# Fitting a nanobody to a head decoration protein

How does a binder grip a surface where greasy side chains lie among positive charges and exposed backbone? It has to cover the hydrocarbon while leaving the polar groups with partners, whether its own atoms or water. That is the problem this site on a head decoration protein poses for a 126-residue nanobody.

Target sequence: MLKRTVMHKEKLNVQVKILKSDFANYIYKDKNTNKEYLLAGTLVKAKNGEDLRETGAFVTPIGTGTQAEAVLLHDVEFKYYNDNEQATVSLEGVAYLDKLIAVGKEHPTPITVTKAELPAGITYIYKDRK

Starting nanobody: EVQLQASGGGLVQAGGSLRLSCAASGRTFSDLEMAWFRQAPGKEREFVTAIAWSPNITSYTDSVKGRFTISRDNAKNTVYLEMNSLKPEDTAVYYCATTSSDRIIPFDRPSEYDYWGQGTQVTVSS

Folding the sequences together gives this model.
């Protein structure tokens, strides 16, 4: 993948909190550095039904068939000494569809995203061909 | 459950234009991803272009980009391929394909498509 971003256009981004234990099946481990990441493009929703437009909310991965609320904008490194990690998610914008597909395949257990799981506030292009 | 009818092929001189149509029938086809593949004699079937449920989500193989345009008419359940500036290397049988899957698929993999049309011959003479 030549481009590392999953968003073509960002319209509404918010800060959220990520607890590593909530994402146990989504952890990408870099085999060269042993660092652990949650990959950009991961689909998320508010943990406790909180409004993500307010700051400070925790997010979780979505369940099968559940519509996501946001897309993780950047890779998040899980650091050994932190209780949680801070991250930016996009609630509205234009995403690269092919990059969302590719991120799903890179999870430890590959994830196939359905159309119903896509966030309502995001539209899609297949890829930017400049 | 979905039947596809490809049409519009023919013989054309290099530099010419053709418009292919792929009409879909059946109960489960609206909002489906639609793709065109082509196969020249003795070669593997190759991806040409695709259009998703949203008409703004398109993909083209590099060799046709800027010359071919895919579009859809949901009222007619038909996908069109406008082919301009045709070259002899575009000579092939063109197949349209779709899937009933609710998954988001890689557009360029033939194995992701469940239903295939019979194909229409395009021949570009030099």
């Amino acid at each position: 993948m030549l481009k590392r971003t999953v968003m073509h256009k960002e319209k509404l981004n918010v800060q959220v909190k990520i607890l590593k234990s909530d994402f146990a099946n989504y952890i990408y481990k870099d085999k060269n550095t042993n660092k652990e990441y949650l990959l950009a493009g991961t689909l998320v929703k508010a943990k406790n039904g909180e409004d993500l437009r307010e700051t400070g909310a925790f997010v979780t991965p979505i369940g099968t068939g559940t519509q996501a609320e946001a897309v993780l904008l950047h890779d998040v490194e899980f650091k050994y000494y932190n209780d949680n990690e801070q991250a930016t998610v996009s609630l509205e914008g234009v995403a690269y569809l092919d990059k969302l597909i590719a991120v799903g395949k890179e999870h430890p257990t590959p994830i196939t995203v359905t159309k119903a799981e896509l966030p309502a506030g995001i539209t899609y292009i297949y890829k930017d061909r400049k | 459950e979905v039947q596809l009818q490809a049409s519009g092929g023919g013989l054309v001189q290099a530099g010419g234009s053709l418009r292919l149509s792929c009409a879909a029938s059946g109960r489960t086809f609206s909002d489906l991803e639609m793709a065109w593949f082509r196969q020249a004699p003795g070669k593997e079937r190759e991806f040409v272009t695709a259009i998703a449920w949203s008409p703004n989500i398109t993909s083209y193989t590099d060799s046709v980009k800027g010359r071919f345009t895919i579009s859809r008419d949901n009222a007619k359940n038909t996908v069109y391929l406008e082919m301009n500036s045709l070259k002899p290397e575009d000579t092939a049988v063109y197949y349209c394909a779709t899937t009933s899957s609710d998954r988001i698929i890689p557009f360029d993999r033939p194995s992701e498509y469940d239903y295939w049309g019979q194909g229409t011959q395009v021949t570009v003479s030099s």

Numbering runs sequentially along each chain, without an antibody scheme. Every structure and outcome here comes from computation, and none is measured.

At the start, the binder's CDR2 sets W53 against target L97, K115 and L118, and I57 and S59 against target Y126. In CDR3, binder I104 lies in a hydrophobic patch around target L97, I101 and V113, while F107 meets Y126. The backbones of binder D102 and I104 hydrogen-bond to those of target K115 and V113. Each candidate is compared with the parent sequence, meaning the best design so far.

## 1. S59E

Does S59E give the target a stronger partner than the parent sequence?

Prediction: Yes, a stronger one. Serine in this CDR2 position touches only target Y126. Glutamate keeps that contact and reaches farther, forming salt bridges with K127 and R129, which probably explains the gain. Elsewhere, binder S101 and R103 gain backbone hydrogen bonds to target K115, and I104 loses touch with T114. S59E is carried forward.

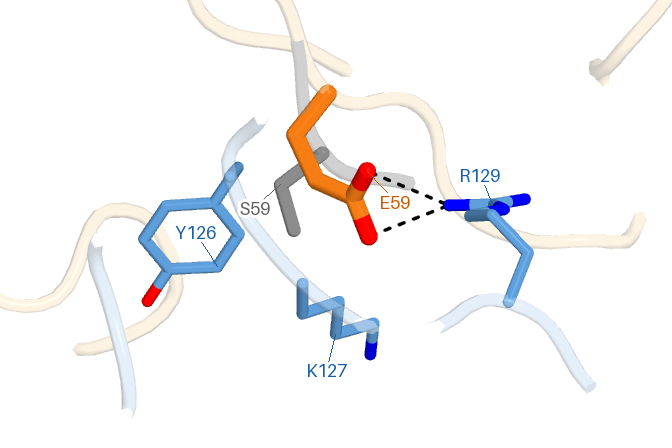
S59E beside target Y126, K127 and R129, with the old side chain gray, the new one orange and target residues blue. Dashes in these pictures mark polar contacts in a single prediction; the text goes by what most predictions agree on, which may be fewer bonds.

## 2. I104V

Would the I104V candidate be preferred for engaging the target?

Prediction: No, neither is favored. Valine is a carbon shorter but also β-branched. It keeps the contacts with target L97, I101, V113 and K115 and the backbone bond to V113, and adds L118. Binder D31 replaces R103 as a hydrogen-bond partner of K115. The patch seems content with either residue, and the parent stays.

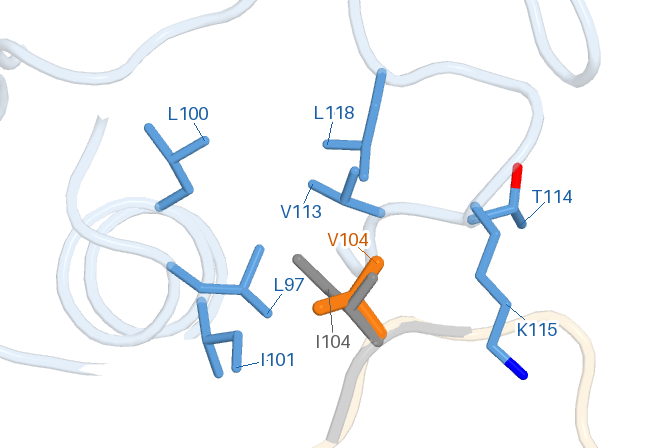
I104V among target L97, I101, V113, K115 and L118.

## 3. R103D/I104M

Were the binder to carry R103D/I104M, how would it fare?

Prediction: Likely far worse, with no reliable placement on the target. In the parent, R103 rests against target T112 and hydrogen-bonds to K115, while I104 fills the hydrophobic patch. A charge reversal beside a longer, more flexible side chain may unsettle this stretch of CDR3, though either edit could be responsible.

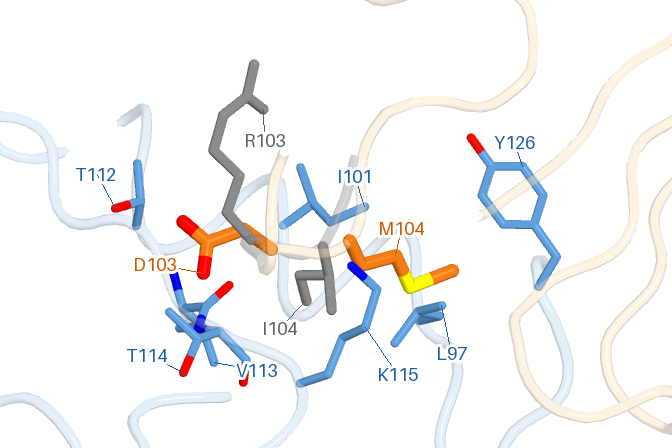
R103D/I104M laid onto the parent's pose, near target L97, I101, T112, V113 and K115.

## 4. I57L/I104V

Would swapping the parent for I57L/I104V improve our hit?

Prediction: Yes, an improvement. In the parent's CDR2, I57 touches only target Y124, whereas leucine reaches L97, Y124, I125 and Y126. V104 again adds L118. Since I104V alone makes little difference, leucine is the likelier source of the gain, perhaps because branching farther from the backbone suits this surface. Both edits are carried forward.

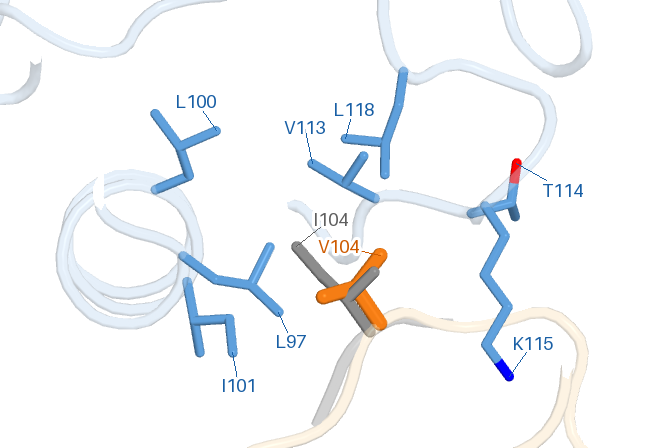
The I104V edit with target L97, I101, V113, K115 and L118.

## 5. D31Y/D102Y

What does D31Y/D102Y do to binding?

Prediction: It weakens binding sharply, leaving no dependable pose. The parent's D31, in CDR1, grazes target K115, while D102 lies against T114 and pairs with the K115 backbone. Two bulky rings now replace two acids near a lysine, so crowding and lost charge attraction are both plausible causes.

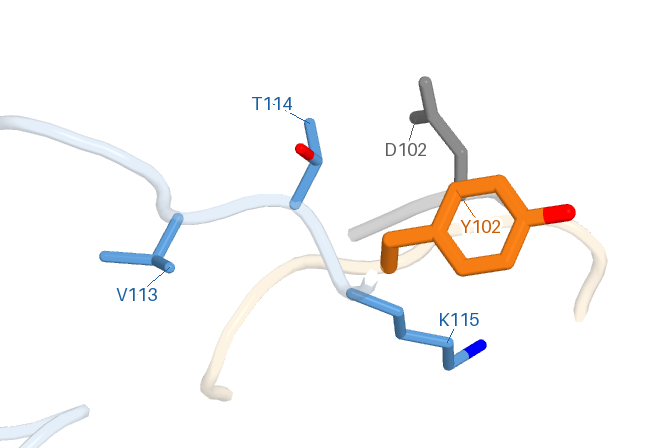
D102Y laid onto the parent's pose, beside target V113, T114 and K115.

## 6. L57R/D102L

What affinity change is expected for L57R/D102L?

Prediction: A large decrease, and the complex cannot be modelled with confidence. Arginine brings a charge to where L57 covers target L97 and Y124 through Y126, and leucine removes the acid beside T114 and K115. Burying charge against a greasy surface is usually costly, but the two effects cannot be separated.

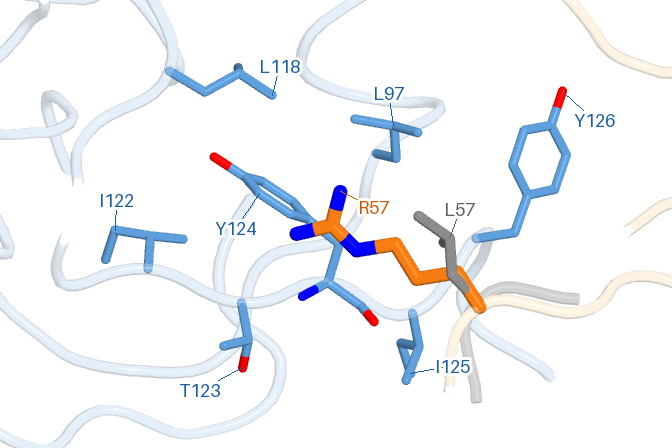
L57R laid onto the parent's pose, near target L97, Y124, I125 and Y126.

## 7. I105T

Does I105T make the binder a stronger partner?

Prediction: No, an equivalent one. I105 only brushes target I101, and threonine brushes I101 and T112. Binder R103 gains a hydrogen bond to the T112 backbone and V104 touches T114, without clear benefit. Position 105 appears peripheral enough to accept a polar group. The parent stays.

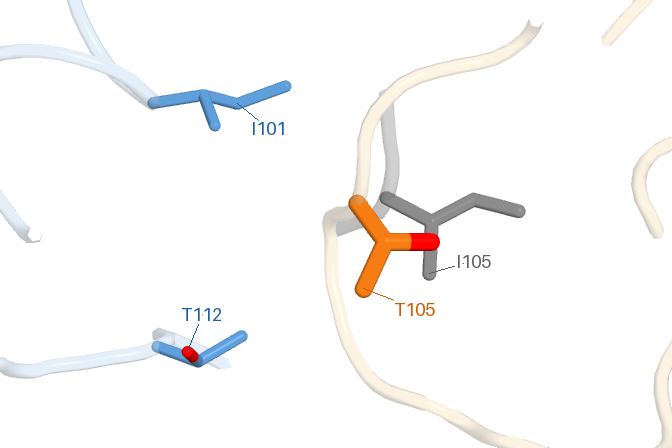
I105T beside target I101 and T112.

## 8. D108N

Would the D108N candidate be preferred over the parent?

Prediction: No, they are about level. Aspartate and asparagine both make only glancing contact with target Y126. The edit keeps the shape and removes the charge, suggesting that this charge contributes little. The parent stays.

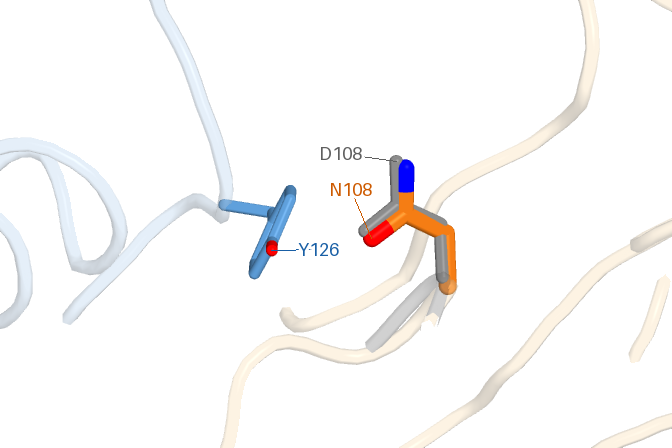
D108N beside target Y126.

## 9. V104L/F107M

How would a binder carrying V104L/F107M fare?

Prediction: Likely far worse. Leucine keeps valine's contacts and adds target T114. Methionine keeps F107's contact and backbone hydrogen bond with Y126 but loses L97. That loss makes F107M a suspect, although leucine could also fit poorly despite touching the same neighbors.

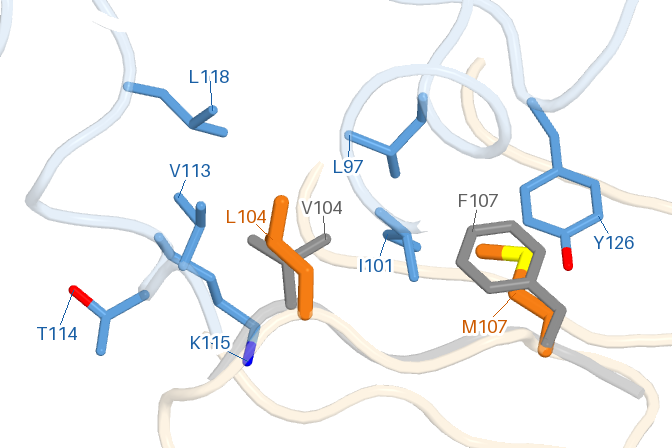
V104L/F107M with target L97, I101, V113, K115, L118 and Y126.

## 10. E33D/F107S

Would moving to E33D/F107S improve our hit?

Prediction: No, a setback. In CDR1, the shorter aspartate preserves E33's salt bridge with target K115. Serine at 107 still touches Y126 but loses the hydrogen bond and the L97 contact, and binder P106 leaves target I101. Lost hydrophobic cover is a reasonable explanation, though neither edit is tested alone.

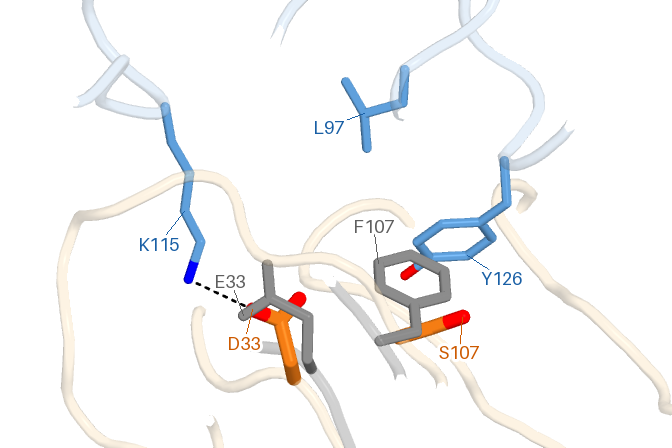
E33D/F107S with target L97, K115 and Y126.

## 11. F107Y

What does F107Y do to binding?

Prediction: It weakens binding greatly. Tyrosine adds just a hydroxyl and keeps the contact and backbone bond with target Y126. Yet it loses L97, and binder E59 loses its salt bridge with K127. This single edit suggests that the ring's position leaves little room for a polar tip.

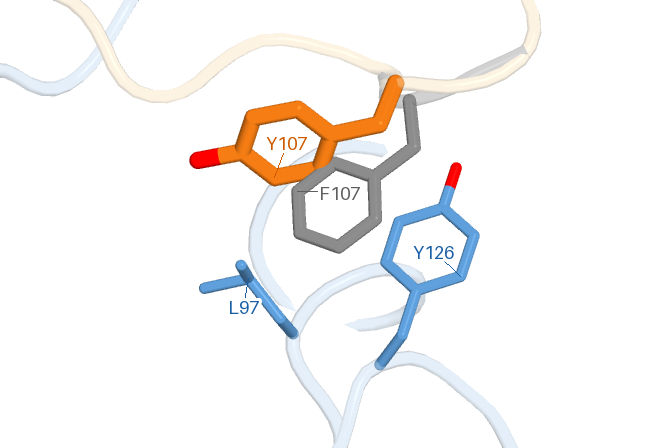
F107Y with target L97 and Y126.

## 12. I105L/P106I

How is affinity expected to change with I105L/P106I?

Prediction: It decreases. L105 skims target I101 and Y126, I106 keeps proline's contact with I101, and V104 gains T114. However, binder S101 loses its bond to K115 and F107 loses L97. Proline may hold CDR3 in a shape that serves those neighbors, but the leucine edit could also contribute.

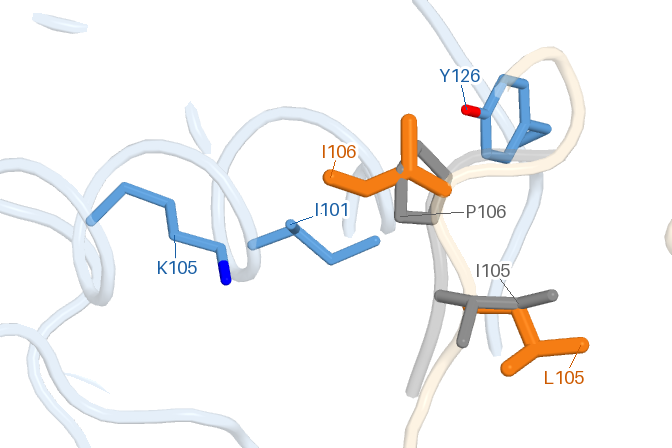
I105L/P106I near target I101, K105 and Y126.

## 13. F107W

Does F107W give the target a stronger partner?

Prediction: No, a much weaker one. Tryptophan keeps the contact and backbone bond with target Y126 but misses L97. Binder L57 also loses L97 and Y126, and P106 loses I101, as though the larger ring pries its neighbors away. Methionine, serine, tyrosine and tryptophan all forfeit L97, which points to a specific fit for phenylalanine.

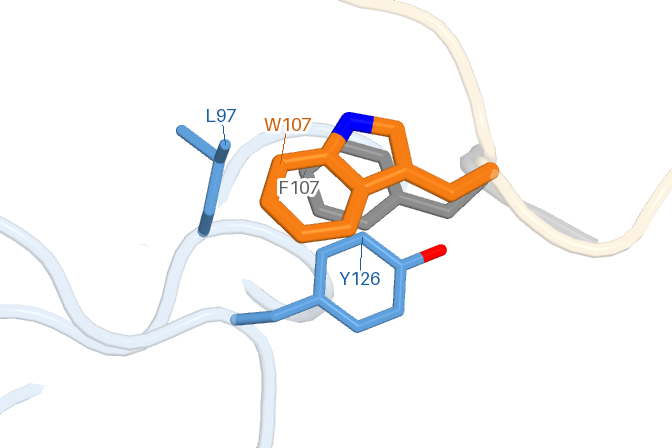
F107W with target L97 and Y126.

## 14. E33P/E59S

Would E33P/E59S be preferred for engaging the target?

Prediction: No, the parent is favored. Proline gives up the salt bridge to target K115, and serine gives up the one to K127 while still touching Y126. Binder D31 takes over the pairing with K115, but S101 loses its bond there, and V104 trades K115 and L118 for T114. The result fits the earlier benefit of E59, leaving E33's share uncertain.

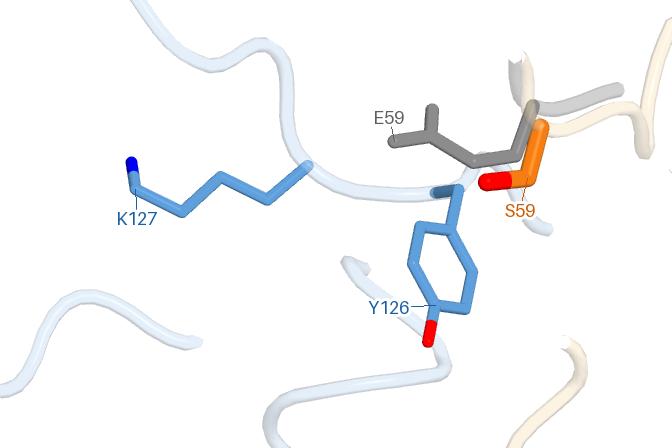
E59S beside target Y126 and K127.

## 15. T99N/R109E

Were the binder to carry T99N/R109E, how would it fare?

Prediction: Likely better. In CDR3, N99 lightly touches target K115 where threonine has no lasting contact, and V104 gains T114. Neither arginine nor glutamate at 109 holds a steady contact, so direct interactions explain little. In the starting design R109 sits near target K105, and the reversal may improve electrostatics at a distance. Neither edit is isolated, and both are carried forward.

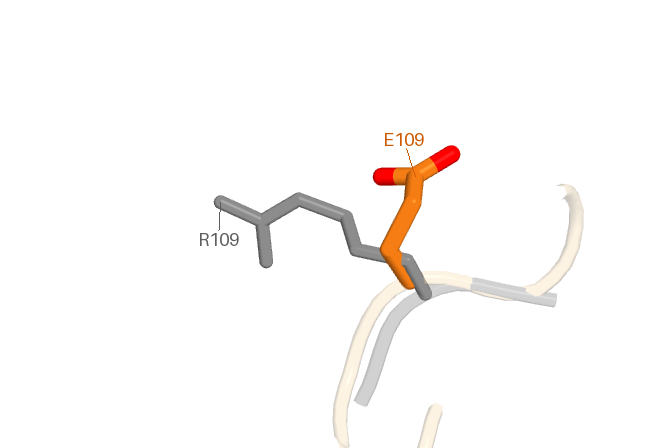
R109E, with no target residue close enough to be drawn.

## 16. S101V/V104I

Would swapping the parent for S101V/V104I improve our hit?

Prediction: No, a step back. V101 lacks serine's backbone hydrogen bond to target K115, and I104 keeps the hydrophobic patch but loses K115. Binder E33 and D102 also lose their bonds to that lysine, although D31 gains a salt bridge, and W53 leaves Y124. Isoleucine and valine are level at 104 in an earlier parent, so suspicion falls mainly on S101V.

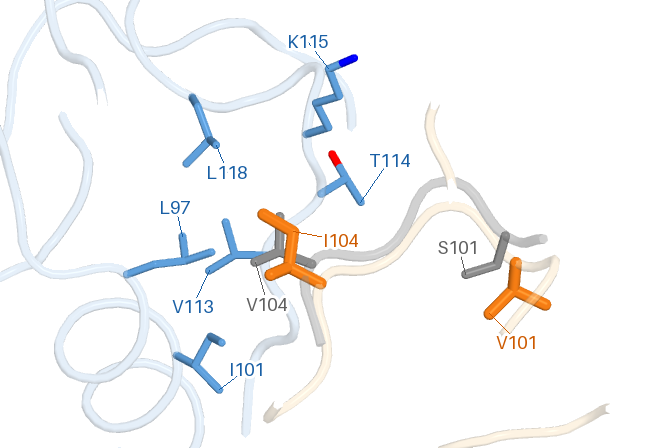
S101V/V104I with target L97, I101, V113, T114, K115 and L118.

## 17. D102K/I105L

What does D102K/I105L do to binding?

Prediction: It weakens binding. K102 keeps the backbone pairing with target K115 but loses aspartate's contact with T114. L105 remains marginal, grazing I101 and T112 instead of I101 and Y126. Positive charge near K115 may be the cost, though I105L appears only in paired edits and cannot be cleared.

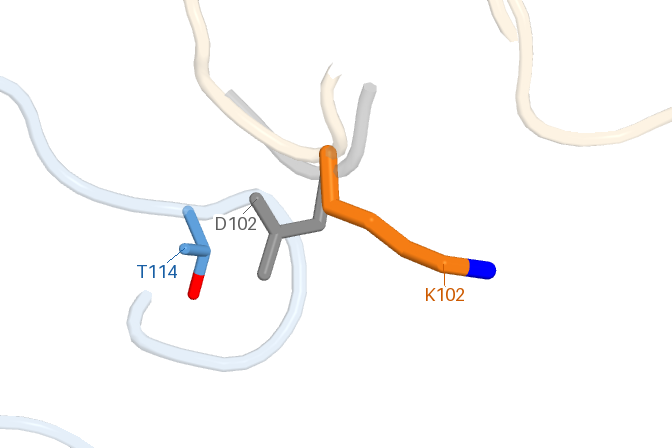
D102K beside target T114.

## 18. E59L/V104E

What affinity change is expected for E59L/V104E?

Prediction: A large decrease, with the binder in a different pose. L59 leaves target Y126 and K127 and touches V113. E104 abandons the hydrophobic patch, lying against H8 and I125 and hydrogen-bonding to H8. Removing a salt bridge while putting charge at a greasy position probably makes the original arrangement unfavorable.

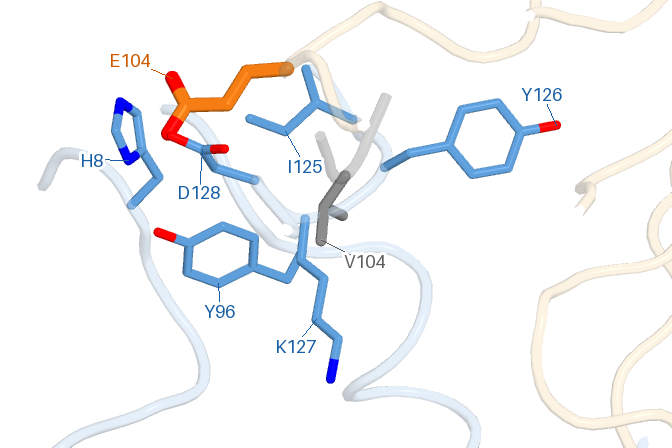
V104E with the old binder laid onto the new pose, near target H8, I125, Y126 and K127.

## What does this target want?

The best design is candidate 15, carrying I57L/S59E/T99N/I104V/R109E. It is predicted to bind far better than the starting nanobody, with a confidently modelled interface.

Final nanobody: EVQLQASGGGLVQAGGSLRLSCAASGRTFSDLEMAWFRQAPGKEREFVTAIAWSPNLTEYTDSVKGRFTISRDNAKNTVYLEMNSLKPEDTAVYYCATNSSDRVIPFDEPSEYDYWGQGTQVTVSS

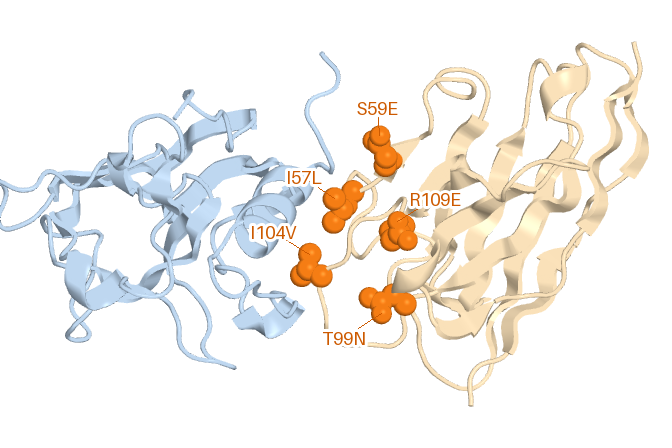
The final complex, with the target pale blue, the binder pale orange and side chains that differ from the start as orange spheres.

The predictions favor close hydrophobic cover of target L97, I101, V113, L118 and Y124 through Y126. The binder supplies it with W53, leucine at 57, valine or isoleucine at 104, proline at 106 and, most distinctly, phenylalanine at 107.

Around that core, they favor acids facing the target's lysines: E59 at K127, and E33 at K115 with D31 and D102 nearby. They also favor keeping S101 and the CDR3 backbone bonds to target V113, K115 and Y126. N99 and E109 help as a pair, while binder positions 105 and 108 tolerate the modest polar substitutions tried.

The clearest thing to avoid is replacing F107, even with another aromatic residue. On the weaker evidence of paired edits, the predictions also disfavor charge at 57 or 104, longer side chains at 104, and giving up the acids around K115.